Exploring nanobody substitutions against a DUF427 protein

The target was a DUF427 domain-containing protein from leotiomyceta: MQKITGMFHHHHDKDKSGSSHHATASINGTNIADANSYEFVEGTIYFPLSSLKDAESLLVPSNKQYTCPWKGESQYYDLQVGGQTYKDAAWAYPTPLAKAAHIKDHIAFDRSIVKTEKH

The binder was a nanobody, which started as: QVQLQESGGGLVQAGGSLRLSCTTSGFTSNIVLISWFRQAPGEEREFVGAIRLKGGKKYYADSVKGRFTISRDNAKNTFYLQMNSLKTEDTAVYYCAALALYLVTSKFSFYWGQGTQVTVSS

Co-folded model of the target and the binder:
Amino acid sequence: MQKITGMFHHHHDKDKSGSSHHATASINGTNIADANSYEFVEGTIYFPLSSLKDAESLLVPSNKQYTCPWKGESQYYDLQVGGQTYKDAAWAYPTPLAKAAHIKDHIAFDRSIVKTEKH
Amino acid sequence: QVQLQESGGGLVQAGGSLRLSCTTSGFTSNIVLISWFRQAPGEEREFVGAIRLKGGKKYYADSVKGRFTISRDNAKNTFYLQMNSLKTEDTAVYYCAALALYLVTSKFSFYWGQGTQVTVSS
Repeated sequence: MQKITGMFHHHHDKDKSGSSHHATASINGTNIADANSYEFVEGTIYFPLSSLKDAESLLVPSNKQYTCPWKGESQYYDLQVGGQTYKDAAWAYPTPLAKAAHIKDHIAFDRSIVKTEKH
Repeated sequence: QVQLQESGGGLVQAGGSLRLSCTTSGFTSNIVLISWFRQAPGEEREFVGAIRLKGGKKYYADSVKGRFTISRDNAKNTFYLQMNSLKTEDTAVYYCAALALYLVTSKFSFYWGQGTQVTVSS
């Protein structure tokens, strides 16, 4: 689709219209997310829910807690992949503070456990 | 909206048992997971356990494994937390929570009940 220049609304941090803005996540060779759009915050890829493979089986809430001063209260998850449990491998902000509204309905992964790539 | 109501809390002696209930209502068709959490005064919220609605797989925190059991009634609108061999460190407000996934709109929501107090005396 051709972009009409005056219609872009100048979204510097989300330049995905008309270009490839692709991200993937995998764990032990298994693809768990494949996104054609994402948010990038503090060096971390936040994947939309629609990009998760088998989201209903993937996520289990875990005990780890962290409250970010500007994002709000996080919810951590273990990941269930291929019969394996990966402790505290993901997090989301289910009720984000105003400055973090753009990562609502997104999930991030611990890069020491999950391989994430921007393409 | 999803509403959650806990009940069954109270005072119990250490070593005793208690069963909590969580009744769900509202638009419940997108709930994929029911979880139990607890929070003691001055402490952070702690995951206790969860049950997947599809397939019924259960998960428990290490601190409660072997002592706590999650179950679901035949009407499928009430979930139980059976707490056995209770310890004083189990004293907390217990909350149930629902994870709802709205996959068509790429949205998920986490709904909380108002909690029920459990006090374990020595």

Numbering runs sequentially along each chain and follows no antibody scheme. All structures and binding effects here are predictions, and they may be mistaken.

The site combined hydrophobic target residues, including L49, V60 and P61, with polar ones such as E56, S57, Q80 and D105. The nanobody's CDR3 loop covered the area around L49 and D105, CDR1 met E56 and P61, and CDR2 reached from E56 and S57 to V60 and Q80. Its framework also took part, lying along target P61, N63 and Q65. Each mutant was made from the best design so far, the baseline, and compared with it.

V32L, in CDR1, was predicted to bind worse than the starting design. The valine had rested against target E56, whereas the leucine mutant could not be placed reliably on the target. The longer side chain may have fitted that spot less well.

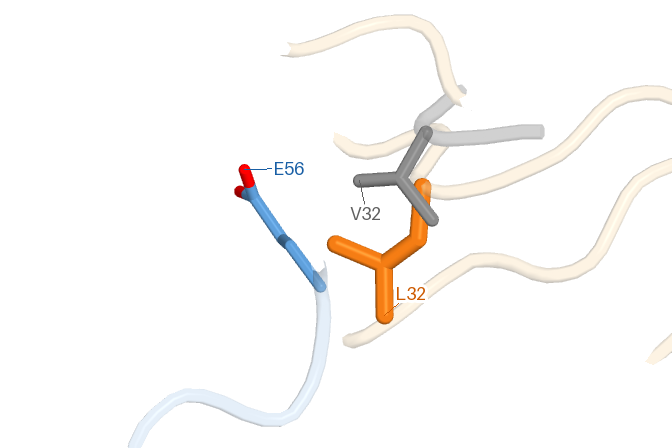
V32L beside target E56, with the old side chain in gray, the new one in orange and the target in blue. Only one of the repeated predictions is pictured each time, with dashes for its possible hydrogen bonds; some don't hold up in repeat predictions, and the text doesn't count them.

K107Q, in CDR3, scored below the baseline. The lysine had lain against target D105, and with glutamine the model found no convincing arrangement. A positive charge plausibly suits the neighborhood of this aspartate, although the original contact was not a salt bridge.

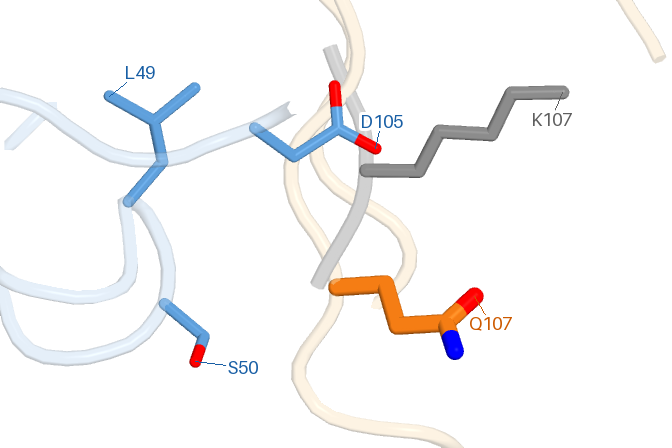
K107Q with target L49, S50 and D105.

With K54S, in CDR2, predicted affinity was lower. The lysine had only grazed target E56, and the mutant's placement was uncertain. So faint a contact explains little, though a longer-range attraction to the glutamate may have been lost.

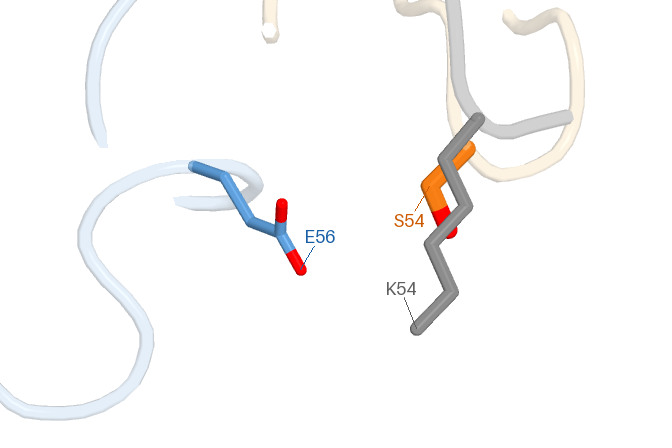
K54S near target E56.

S106Y, in CDR3, was predicted to bind worse. The serine had hydrogen-bonded to both the backbone and the side chain of target S50. The tyrosine mutant had no dependable binding mode, perhaps because its ring was too bulky for this position.

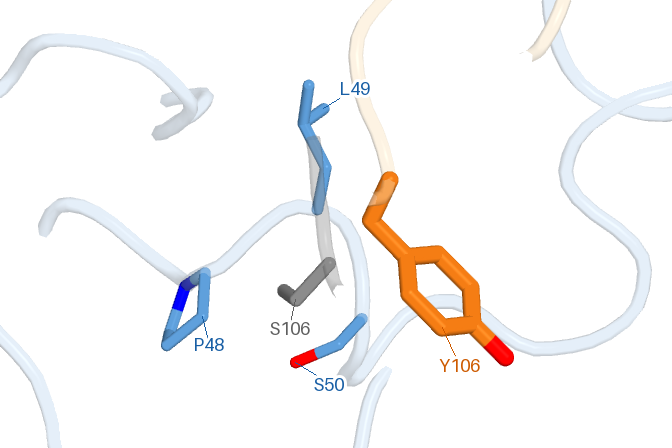
S106Y with target P48, L49 and S50.

F108I, in CDR3, scored far above the baseline. The phenylalanine had touched target L49, A92, D105 and H106. Isoleucine kept L49 and D105, including the backbone hydrogen bond to D105, and exchanged A92 and H106 for target I107. Binder S106 also gained a hydrogen bond to the backbone of target L49. A smaller, branched hydrophobic side chain probably let the loop settle better against the target's leucine and isoleucine. This mutant became the baseline.

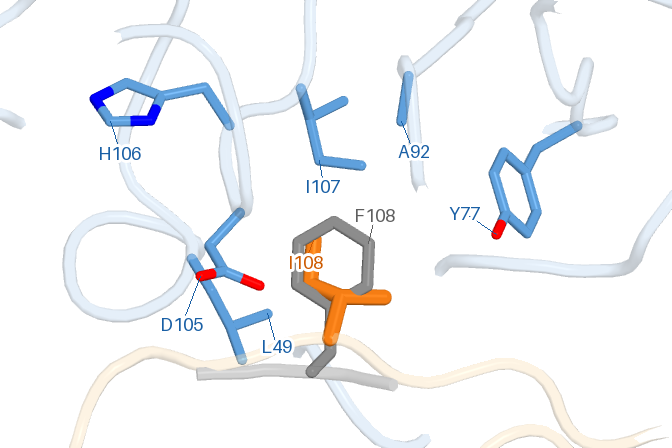
F108I among target L49, Y77, A92, D105, H106 and I107.

Predicted affinity was much lower with V104S, in CDR3. The valine had made no consistent contact with the target, yet the serine mutant could not be positioned with confidence. The contacts do not explain this, but valine may have helped shape the loop.

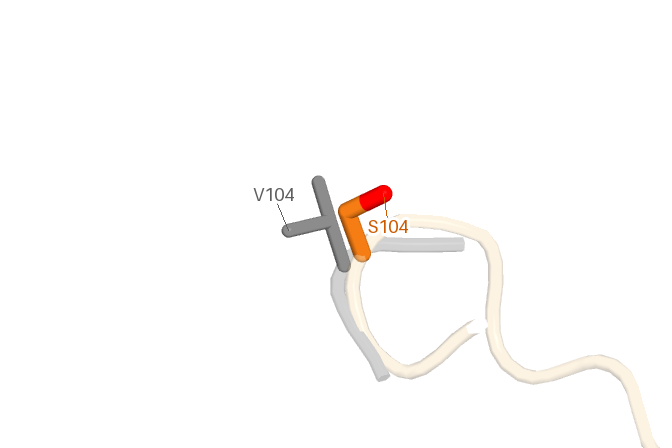
V104S, with no target residue close enough to show.

S106G, in CDR3, was predicted to bind better. Serine had hydrogen-bonded to target S50 and to the backbones of L49 and S50. Glycine gave up those bonds and only brushed target L49 and D105, while the binder's framework residue F37 gained contact with target P61. Since tyrosine had fared worse here, extra room or backbone freedom may have been worth more than the hydrogen bonds. The substitution was kept, making F108I+S106G the baseline.

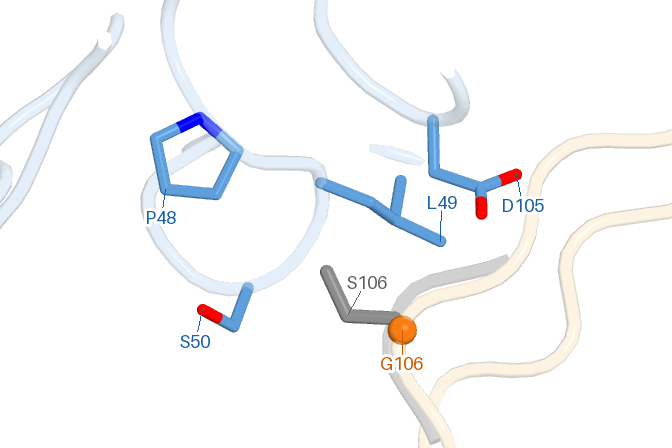
S106G with target P48, L49, S50 and D105.

K54S, tried on this baseline, scored far below it. As before, the CDR2 lysine had been in only glancing contact with target E56, and serine left the complex poorly defined. The changes in CDR3 had not made this lysine dispensable.

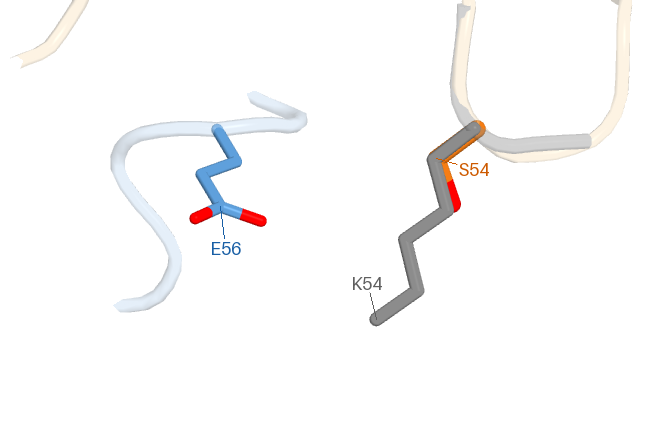
K54S near target E56, with the mutant laid onto the earlier design's pose.

Y102R, in CDR3, had much lower predicted affinity. Tyrosine had skimmed target L49, whereas arginine skimmed D105, and the nanobody shifted. Binder F37, R45 and K54 gained contacts with target Q75, S74 and E56, respectively. However, binder L33 lost target V60, L99 lost Y77, and R52 lost its hydrogen bond to the L59 backbone. The arginine may have drawn the loop toward the aspartate at the expense of the wider fit.

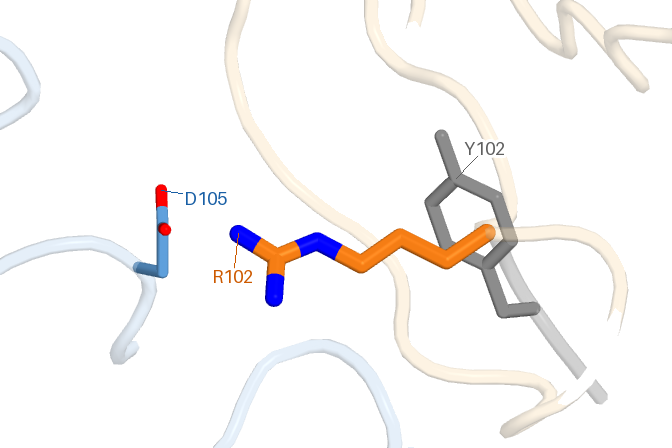
Y102R near target D105, with the old binder laid onto the new pose.

V104S, repeated on F108I+S106G, was predicted to bind worse. Neither valine nor serine held a lasting contact with the target. The drop on both backgrounds suggested an indirect role for valine within CDR3.

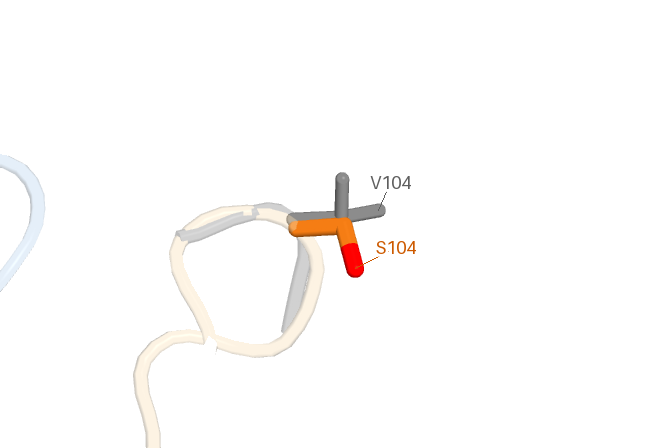
V104S, with no target residue within drawing range.

G56N, in CDR2, scored below the baseline. Neither residue engaged the target consistently, so the contacts offer no explanation. Glycine may have allowed a turn that was less comfortable for asparagine.

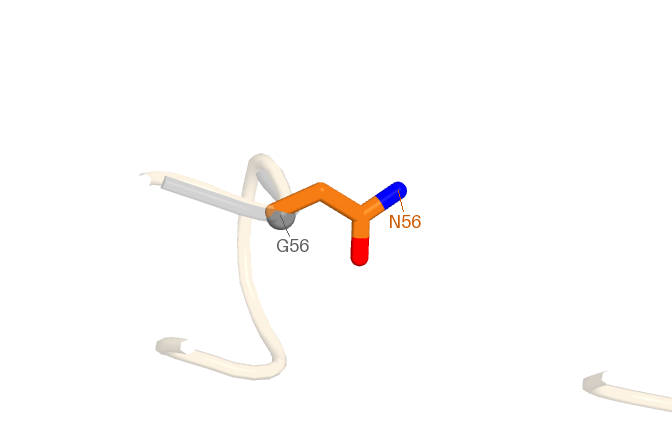
G56N, with no target residue near enough to draw.

L53G, in CDR2, was predicted to bind much worse. Neither residue stayed in contact with the target, but the nanobody moved. Binder F37 traded target P61 for Q75, L33 lost target V60, and Y59 lost target Q80, while binder V32 and K54 picked up target A55 and E56. Removing the leucine side chain may have loosened a loop that helped set the binding orientation.

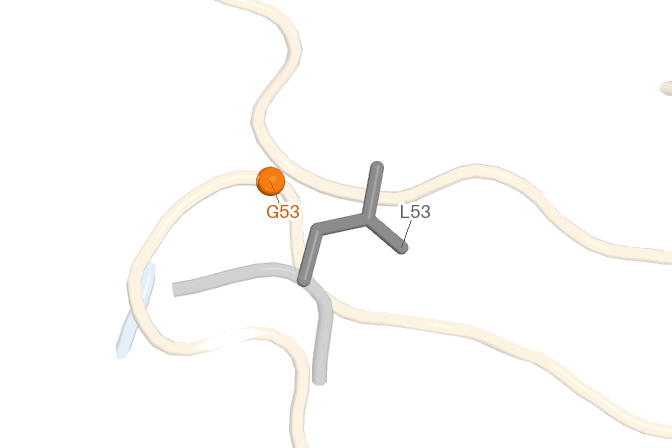
L53G, with no target residue close enough to appear.

With Y59N, in CDR2, predicted affinity was far lower. The tyrosine had lain across target V60 and Q80. Asparagine hydrogen-bonded to Q80, as did binder R52, but the tyrosine's packing was gone. The new polar bonds apparently could not replace a broad aromatic surface.

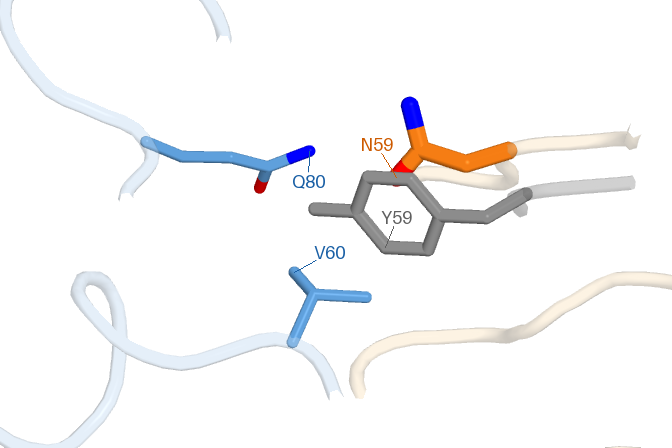
Y59N with target V60 and Q80.

Y102N, in CDR3, scored far below the baseline. Tyrosine had made only slight contact with target L49, yet the asparagine mutant had no reliable placement. Together with Y102R, this suggested that the ring supported the loop's conformation.

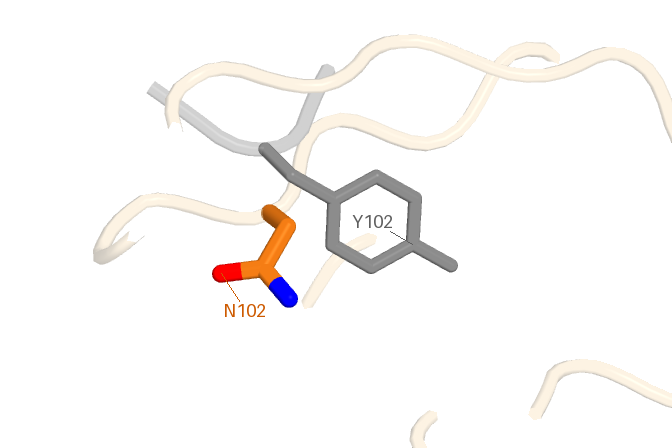
Y102N laid onto the earlier design's pose, with no target residue close enough to draw.

Y59I, in CDR2, was predicted to bind much worse. Isoleucine kept the tyrosine's contact with target V60 but not with Q80, and binder L33 lost V60. Binder R52 gained a hydrogen bond to Q80, and binder L101 gained contact with target E56. Read alongside Y59N, this suggested a need for a side chain large enough to cover both V60 and Q80.

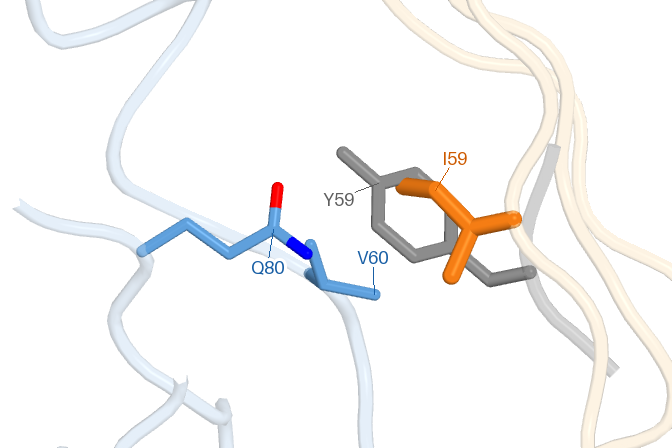
Y59I with target V60 and Q80.

R52Y, in CDR2, had much lower predicted affinity. Arginine had leaned on target S57 and hydrogen-bonded to the backbones of E56, S57 and L59. With tyrosine, no trustworthy arrangement emerged. Its lone hydroxyl probably could not stand in for a guanidinium group, which can donate to several backbone carbonyls at once.

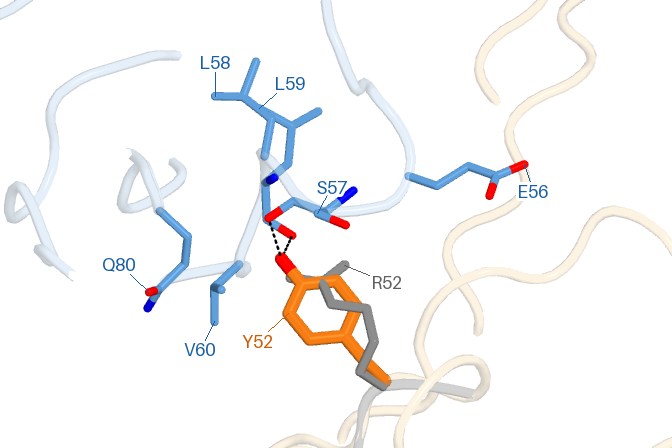
R52Y with target E56, S57, L58, L59, V60 and Q80.

L101F, in CDR3, scored far below the baseline. Leucine had nestled against target L49 and A55, while phenylalanine left the nanobody's position uncertain. Both are hydrophobic, so the size or rigid shape of the ring was the likelier problem.

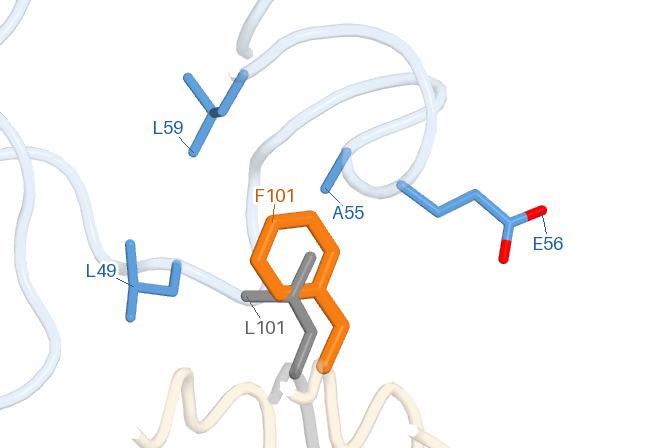
L101F with target L49, A55, E56 and L59.

The best design overall was F108I+S106G: QVQLQESGGGLVQAGGSLRLSCTTSGFTSNIVLISWFRQAPGEEREFVGAIRLKGGKKYYADSVKGRFTISRDNAKNTFYLQMNSLKTEDTAVYYCAALALYLVTGKISFYWGQGTQVTVSS

It was predicted to bind far better than the starting nanobody, with moderate confidence in the modelled interface.

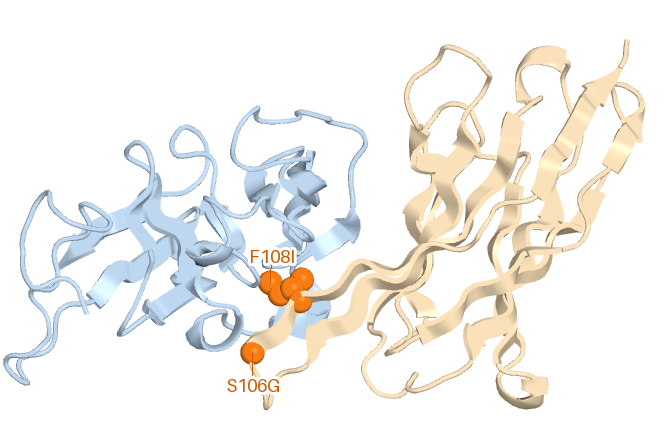
The final complex, with the target in pale blue, the binder in pale orange and the substitutions F108I+S106G as orange spheres.

For this target, the predictions favored aliphatic side chains around target L49, supplied by binder L101, L103 and I108. Phenylalanine did much worse than leucine at binder position 101 or isoleucine at 108. In the same loop, glycine was preferred to serine or tyrosine at 106, and lysine to glutamine at 107, beside target D105.

In CDR2, they favored R52 for hydrogen bonds to the target backbone and the ring of Y59 for spanning target V60 and Q80. Other contacts were not tested by substitution: binder L33, F37, F47 and F110 covered the target's V60 and P61 patch, and binder R45 formed a salt bridge with target E73.

The predictions argued against adding bulk at binder positions 32, 101 and 106, and against trading the packing of Y59 for a hydrogen bond. They also favored keeping binder L53, K54, G56, Y102 and V104. These loop residues touched the target lightly or had no consistent contact, yet every substitution tried at them lowered predicted affinity.